# Binder substitutions at a strand-and-loop site on an SMI1/KNR4 family protein

A protein surface that mixes β-strands with loops sets a binder two chemical tasks at once: covering nonpolar side chains, and supplying partners for the backbone amides and charged groups that it shields from water. The target here is an SMI1/KNR4 family protein from Bacillota, possibly a single domain of it, and the binder is an 85-residue miniprotein. All structures and binding outcomes are computed predictions, with no measured affinities behind them.

Target sequence: MERVYVDMSQVDGACVGVFVTGKDVIPAGTTVYSMPVEDRDEEYQRYADEYDIHFIFDDRMVNIDFFTVPWIDIMAWDSEGGYIGTVGGTTDMESDLPICYIDKDRKTYLIAADLKKFLENCKNWKSELKLCEEIEIFTSKEEANKKYTFITYNSPG

Starting binder: SKHIWVPADLKDPGFQARFFNEVSPLFGYPPLIVLIIVLRSEKPEEIEKFKNKVLDVFSGFEVIGEETIIMRRKIVIIIKLRKKQ

Predicted structure:
């Protein structure tokens, strides 16, 4: 079965229509999960200070310089140029989607079975990094599009 | 892998005609369509209403698959449609 990929970072607007023939549509790309800055508290600061987990808030822009297949929803960064995200869906405490780490060299690791487990065991989250080969990292969408067929957006004239 | 992007603007009374004009030269009357619907709403009644308006445009097709992805402040619905026999 042939696959067509959709860049979840480019999915925007009130209504978006896509027409394909006989394909699976696979979410891909890299999004940023930003929390309301009003929710920032001492507990989030503790994660930053004690565990090097810097959750992202909507009071500043975070620019991701890589593109992923499958979709990764980035929720935090660390001091070494790495990122933490949810694999294959939005970041959610009730999700059973795995959590990954993408290091400064863009190697990828599974670090928890879900967000809840990640937060419960985050004290030593870097001590047992398990390499993840199911996540592909590209320097750009253009590079990913050489390997995978993406739905293209044509602006109305 | 053939596909085309046709932006949907249901406030535009010409959307159905524009869709047909964009699709016909490339595909004729396609046997299988996948729609991606994006809404900046969390209200279930607004989502269902908008989805039904979009599906009315494709009354010659039947829904054979539907997936909903909830993102922060938006929802993405992926709908697979097959040409009615």
């Amino acid at each position: 079965m042939e696959r067509v990929y959709v860049d979840m970072s480019q999915v925007d607007g009130a209504c978006v229509g896509v027409f394909v023939t006989g394909k699976d549509v696979i979410p891909a790309g890299t999004t940023v999960y930003s929390m309301p800055v009003e929710d920032r508290d001492e507990e989030y600061q503790r994660y930053a200070d004690e565990y090097d987990i810097h959750f992202i808030f909507d009071d500043r822009m975070v620019n991701i310089d890589f593109f992923t297949v499958p979709w990764i929803d980035i929720m935090a960064w660390d001091s070494e140029g790495g990122y933490i995200g949810t694999v294959g869906g939005t970041t959610d405490m009730e999700s059973d989607l795995p959590i990954c780490y993408i290091d400064k060299d863009r190697k990828t690791y599974l670090i928890a079975a879900d967000l809840k487990k990640f937060l419960e065991n985050c004290k030593n989250w870097k001590s047992e990094l398990k390499l993840c080969e199911e996540i592909e990292i590209f320097t750009s969408k253009e590079e990913a599009n050489k390997k995978y067929t993406f739905i293209t957006y044509n602006s109305p004239g | 892998s053939k596909h085309i992007w046709v932006p949907a603007d249901l406030k535009d009374p010409g959307f159905q005609a524009r869709f047909f004009n964009e699709v016909s030269p490339l595909f004729g009357y396609p046997p299988l369509i996948v729609l991606i619907i994006v809404l900046r709403s969390e209200k279930p009644e607004e989502i269902e209403k908008f989805k039904n308006k979009v599906l009315d445009v494709f009354s010659g097709f039947e829904v054979i698959g539907e997936e909903t992805i909830i993102m922060r402040r938006k929802i993405v619905i992926i709908i697979k449609l097959r040409k009615k026999q």

In the starting model, binder V34 and V38, on the second strand, form backbone hydrogen bonds with target F19 and C15. Binder W5 lies against target V16, G17 and I151 to Y153, while binder R40, R72 and K80 form salt bridges with target D12, D58 and D24, respectively. Each mutant carries binder substitutions chosen by a script and is compared with the parent sequence, the best design up to that point.

## I33→T/L39→N

I33→T/L39→N is predicted to diminish binding. Both sites are on the binder's second strand, where I33 grazes target V18, F19 and V20 and L39 has no persistent contact. The mutant cannot be placed reliably on the target. Making this pairing strand more polar may unsettle it, and the parent sequence is retained.

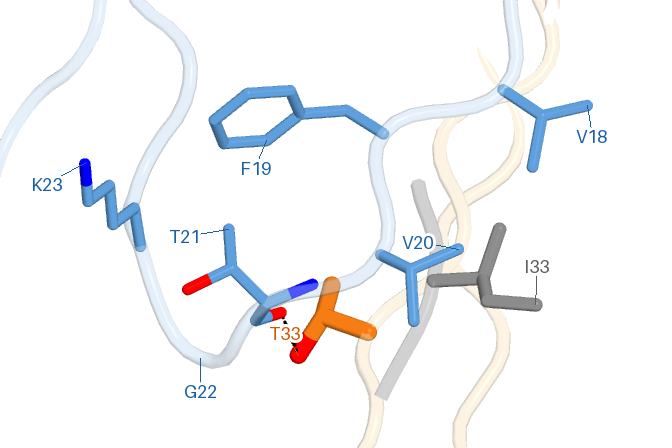
I33→T beside target V18 to K23, with the old side chain gray, the new one orange and target residues blue. Only one of the repeated predictions is pictured each time, with dashes for its possible hydrogen bonds; the description keeps to bonds found in a majority of the models.

## R40→Y/M71→L

Predicted binding is essentially unchanged by R40→Y/M71→L. Both are loop positions. Y40 replaces the salt bridge to target D12 with a hydrogen bond, also bonds to the backbone of target G13, and rests on G13 and A14. Binder M71 covers target M8, W71 and T90, whereas the shorter, branched leucine only brushes M8. Gains and losses may cancel, and neither substitution is kept.

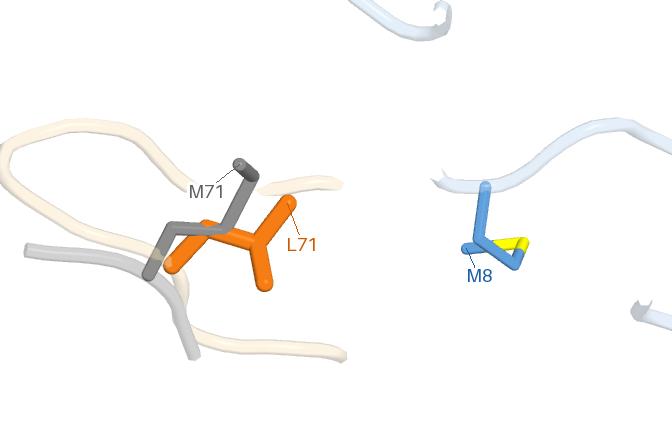
M71→L beside target M8, with the old binder superposed on the new pose.

## I4→N/L32→I/F50→Y

The I4→N/L32→I/F50→Y mutant underperforms in silico and is dropped. In the parent sequence, first-strand I4 lightly touches target V18, second-strand L32 skims target V20 to K23, and F50, in the second helix, has no lasting contact. No dependable pose emerges for the mutant. Asparagine's low strand propensity is one possible cause, but these faint contacts explain little.

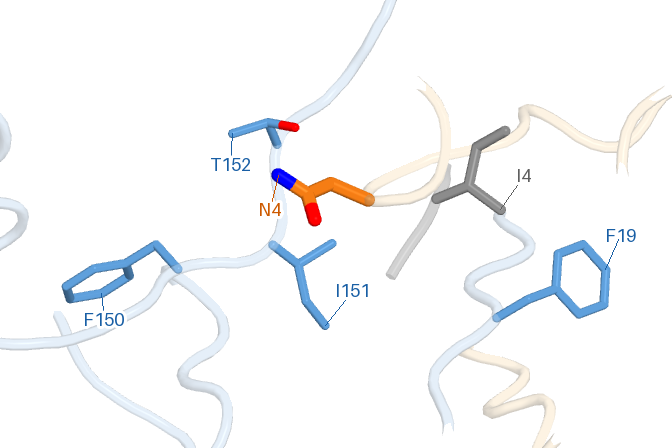
I4→N, overlaid on the parent pose, near target F19 and F150 to T152.

## P7→T/L32→M/V38→L

Weaker binding is predicted for P7→T/L32→M/V38→L. First-strand P7 normally meets target P156, and L32 is peripheral. V38 sits against target V11 and D12 while pairing its backbone with C15. The mutant's placement is uncertain. Losing proline's rigidity or valine's strand-favoring β-branch could disturb this end of the interface, and the parent sequence stands.

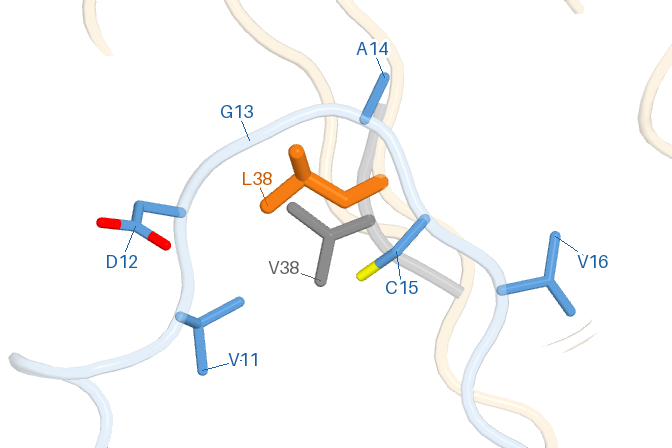
V38→L beside target V11 to V16.

## K2→R/A8→M/R72→I

K2→R/A8→M/R72→I is expected to diminish binding and is not adopted. All three sites are in binder loops. K2 hardly reaches target V20 and T21, A8 nestles against target C15, and R72 contacts target S34 and P36, with a hydrogen bond to the S34 backbone and a salt bridge to D58. Isoleucine can supply neither polar interaction, and methionine may be too large at position 8, though no trustworthy pose is available to check.

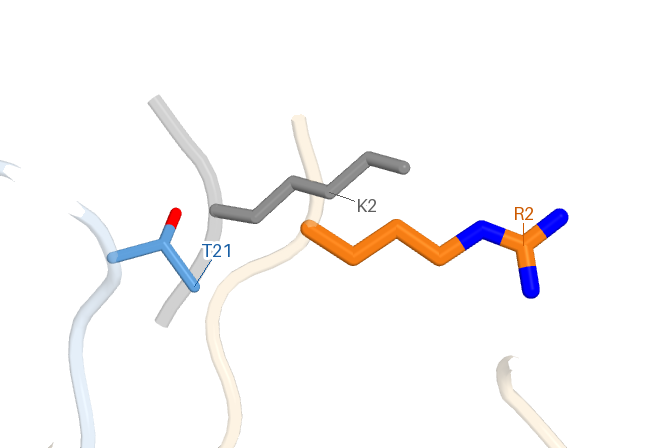
K2→R, overlaid on the parent pose, near target T21.

## A8→M/I36→T

A8→M/I36→T underperforms the parent sequence in silico, without a well-defined complex, and is discarded. Besides enlarging the residue next to target C15, it puts a hydroxyl where second-strand I36 makes a nonpolar contact with target V6. Both mutants containing M8 fare worse, which is consistent with crowding, although neither isolates that substitution.

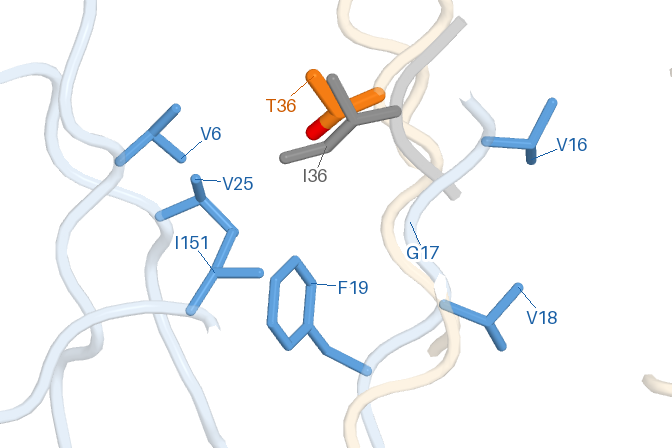
I36→T among target V6, V16 to F19, V25 and I151.

## V54→W/K74→Y

The calculation has V54→W/K74→Y diminishing binding, so the parent sequence remains. V54, in the second helix, has no stable target contact, while fourth-strand K74 donates a hydrogen bond to the backbone of target V11. The mutant's pose is unresolved. Tryptophan may strain the binder's own packing, and tyrosine may fail to reproduce the bond made by lysine's flexible amine.

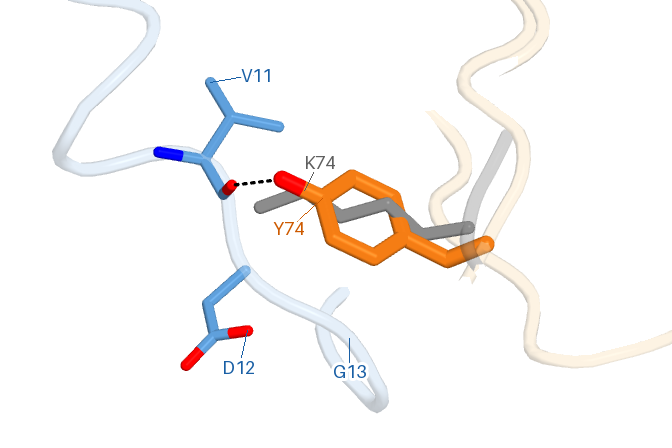
K74→Y beside target V11, D12 and G13.

## S1→D/F19→L

S1→D/F19→L is predicted to boost binding and becomes the parent sequence. At the binder's N-terminus, S1 hydrogen-bonds to target E2; D1 instead contacts and hydrogen-bonds to target T21 and forms a salt bridge with K23, a natural partner for a carboxylate. Position 19, in the first helix, has no steady contact as either residue.

Binder W5, R72 and I78 also gain contacts with target V11, Y33 and P27, respectively, while binder I70 loses its backbone bond to target T90. The new charge pair is a plausible contributor, but an indirect effect of L19 cannot be excluded.

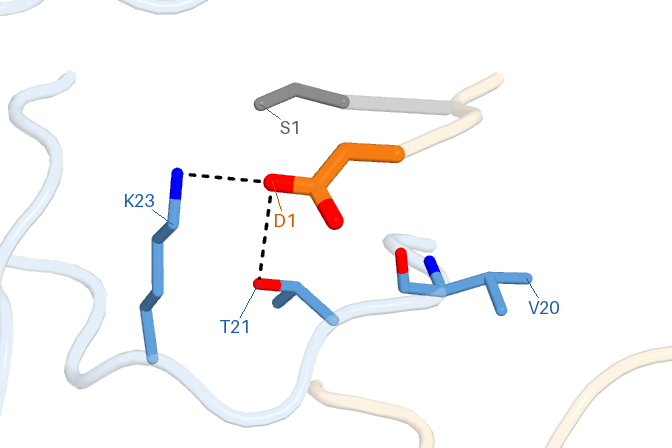
S1→D near target V20, T21 and K23, with the old binder superposed on the new pose.

## A17→E/F20→R/L39→F

A17→E/F20→R/L39→F outperforms in silico, and all three substitutions are carried forward. First-helix positions 17 and 20 make no sustained target contact before or after, and second-strand position 39 only grazes target A14 as either residue. Binder L19 now reaches target V16, while binder F50 leaves it. E17 and R20 are suitably spaced for a helix-stabilizing salt bridge, but that is conjecture, and the direct contacts do not account for the gain.

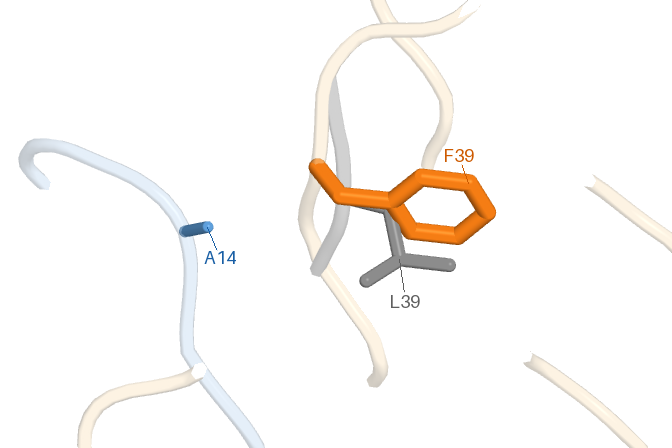
L39→F beside target A14.

## T68→D/K80→E

A large loss of binding is predicted for T68→D/K80→E, which is set aside. Third-strand T68 lies at the fringe of target T91, D92 and M93, and fourth-strand K80 forms a salt bridge with target D24. The mutant has no credible pose. Each substitution brings a carboxylate toward a target aspartate, so repulsion is a reasonable inference at either site.

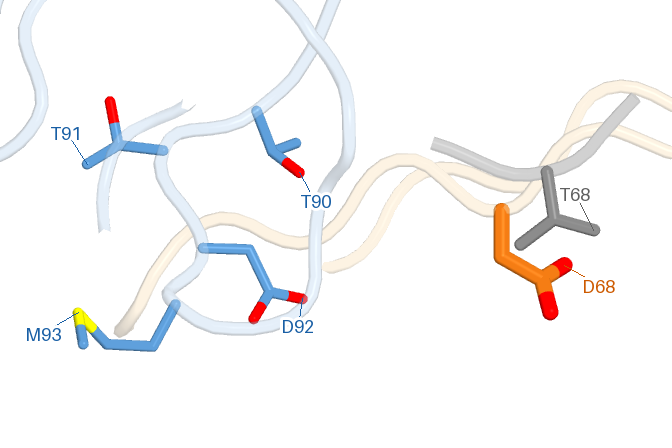
T68→D beside target T90 to M93.

## L19→F/M71→F/K74→R

L19→F/M71→F/K74→R underperforms markedly in silico. In the current parent model, helical L19 touches target V16, loop residue M71 touches target T86, and strand residue K74 lies on target W71. Each replacement is bulkier and may fit poorly, even though arginine preserves the charge. The mutant cannot be positioned with confidence and is not kept.

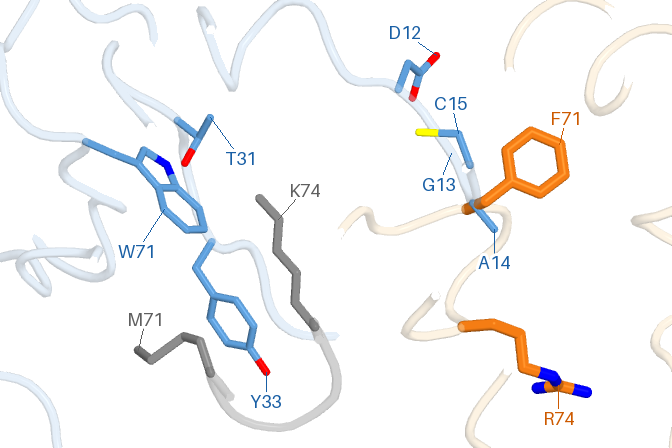
M71→F and K74→R, overlaid on the parent pose, near target D12 to C15, T31, Y33 and W71.

## W5→A/E67→D

W5→A/E67→D is predicted to diminish binding sharply, leaving the parent sequence in place. The indole of first-strand W5 spans target V6, V11, C15, V16, G17, F19 and Y153, whereas alanine retains only Y153. Shortening third-strand E67 removes its contact with target T90, and binder V34 and M71 lose target T21 and T86. The loss of broad aromatic packing is the likeliest cause, though it is not tested alone.

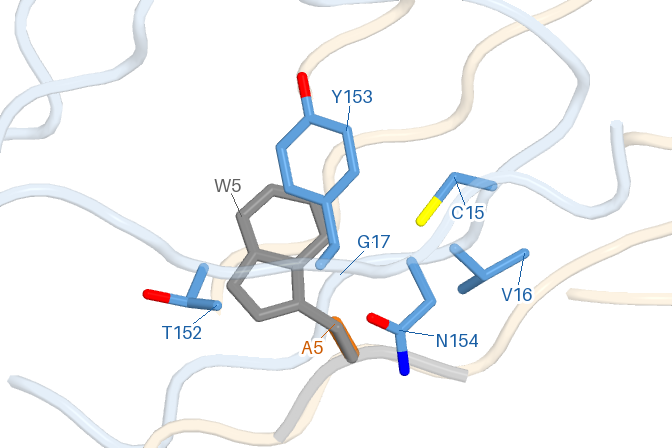
W5→A near target C15 to G17 and T152 to N154, with the old binder superposed on the new pose.

## P30→E/E46→D

P30→E/E46→D is predicted to boost binding greatly and is adopted. Loop residue P30 brushes target V20, but E30 has no persistent contact, nor does second-helix position 46 in either form. The pose shifts: binder P31 pairs its backbone with target T21, W5 hydrogen-bonds to the backbone of target T152, and F15 meets target V16. Binder D1 gives up its bonds to target T21 and K23, and H3 its bond to T152.

The effect appears indirect. Removing a proline may let the loop settle against the target, but a contribution from D46 remains possible.

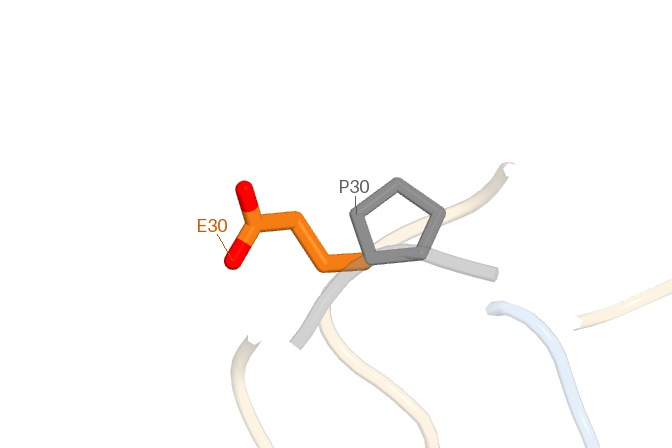
P30→E, with no target residue close enough to be drawn.

## L32→F/I33→M/F50→R

In silico, L32→F/I33→M/F50→R underperforms by a wide margin and is not retained. The binder takes a different pose. On the second strand, F32 moves from target V20 to T21, forming backbone hydrogen bonds there. M33 lies on target V18 and V20, abandoning the backbone pairing of I33 with target F19 and its packing against T21 and V25. Helical R50 trades phenylalanine's contact with target V16 for a salt bridge to D12. The new polar bonds apparently cannot compensate for the disrupted strand pairing and nonpolar cover.

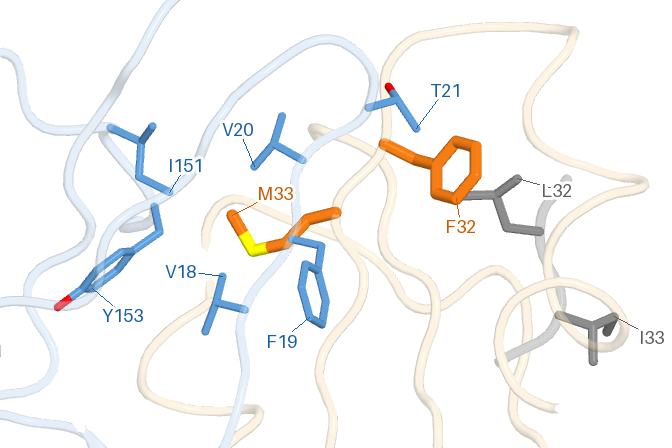
L32→F and I33→M near target V18 to T21, I151 and Y153, with the old binder superposed on the new pose.

## K2→W/I70→Q

Modelled binding is greatly diminished by K2→W/I70→Q, and the parent sequence is kept. Loop residue W2 preserves lysine's packing and backbone pairing with target V20. Third-strand I70 skims target W71 and T90, while Q70 gains a backbone hydrogen bond to T90.

The pose shifts, however. Binder I4, E30 and L32 gain contacts with target V18, V20 and G22, but binder L26 and Y29 lose V18 and V20, and W5 loses its bond to target T152. These distant losses may outweigh the gains.

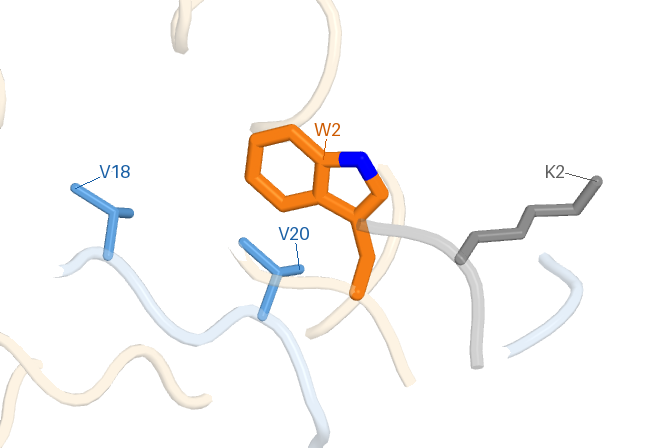
K2→W beside target V18 and V20.

## P31→S/K74→L

P31→S/K74→L strongly underperforms in silico and is discarded. Loop residue P31 pairs with the backbone of target T21 and rests on G22, and serine holds neither contact. Fourth-strand K74 lies along target V11 and D12 and hydrogen-bonds to the V11 backbone; leucine, lacking the amine, meets target W71 instead.

In the shifted pose, binder D1 regains target T21 and K23 and H3 meets target I151, but binder K2, W5 and L26 lose interactions with target V20, T152 and V18. The restored D1 salt bridge seems insufficient to offset these losses.

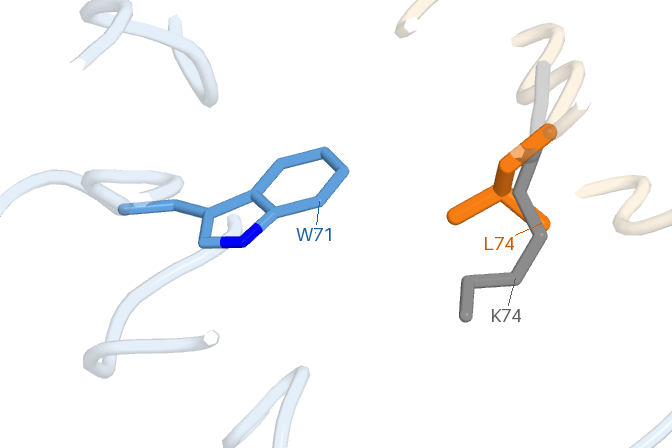
K74→L near target W71, with the old binder superposed on the new pose.

## Final design and site requirements

The best design combines S1→D/A17→E/F19→L/F20→R/P30→E/L39→F/E46→D. It is predicted to bind far better than the starting binder, with a confidently modelled interface.

Final binder: DKHIWVPADLKDPGFQERLRNEVSPLFGYEPLIVLIIVFRSEKPEDIEKFKNKVLDVFSGFEVIGEETIIMRRKIVIIIKLRKKQ

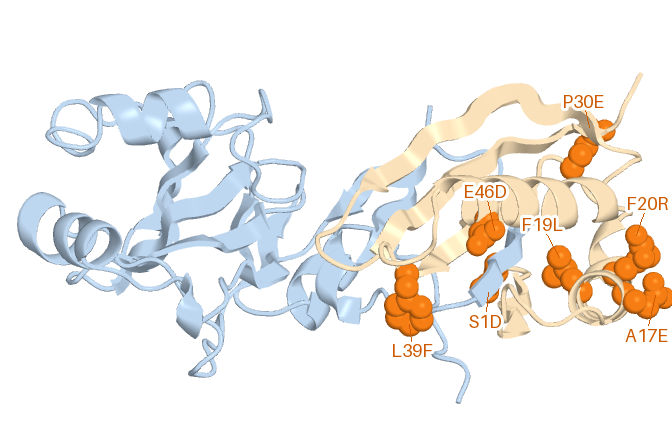
The final complex, with the target pale blue, the binder pale orange and side chains that differ from the start as orange spheres.

The predictions favor a binder that pairs with both edges of the target strand running from C15 to V20 and with its flanking loops. Binder K2, I4, V6 and A8 form backbone bonds with target V20, V18, V16 and A14. Binder P31, I33, L35 and I37 do so with target T21, F19, G17 and C15, a register shifted from the starting model. Nonpolar side chains cover this strand: binder F15, L19, F50 and V54 meet target V16, and binder V23, L26, V34 and F58 meet target V18.

Because every mutant carries several substitutions, preferences at single positions remain inferences. The models favor a large aromatic at binder position 5, a small residue at 8, proline at 31, isoleucine at 33 and a flexible nonpolar chain at 71. At the rim, they favor binder K74 for the target V11 backbone, R72 for target S34 and K80 for target D24. They disfavor truncating W5, making the pairing strands more polar, placing acids near target D24 or D92, and gaining a peripheral salt bridge at the expense of the central strand pairing.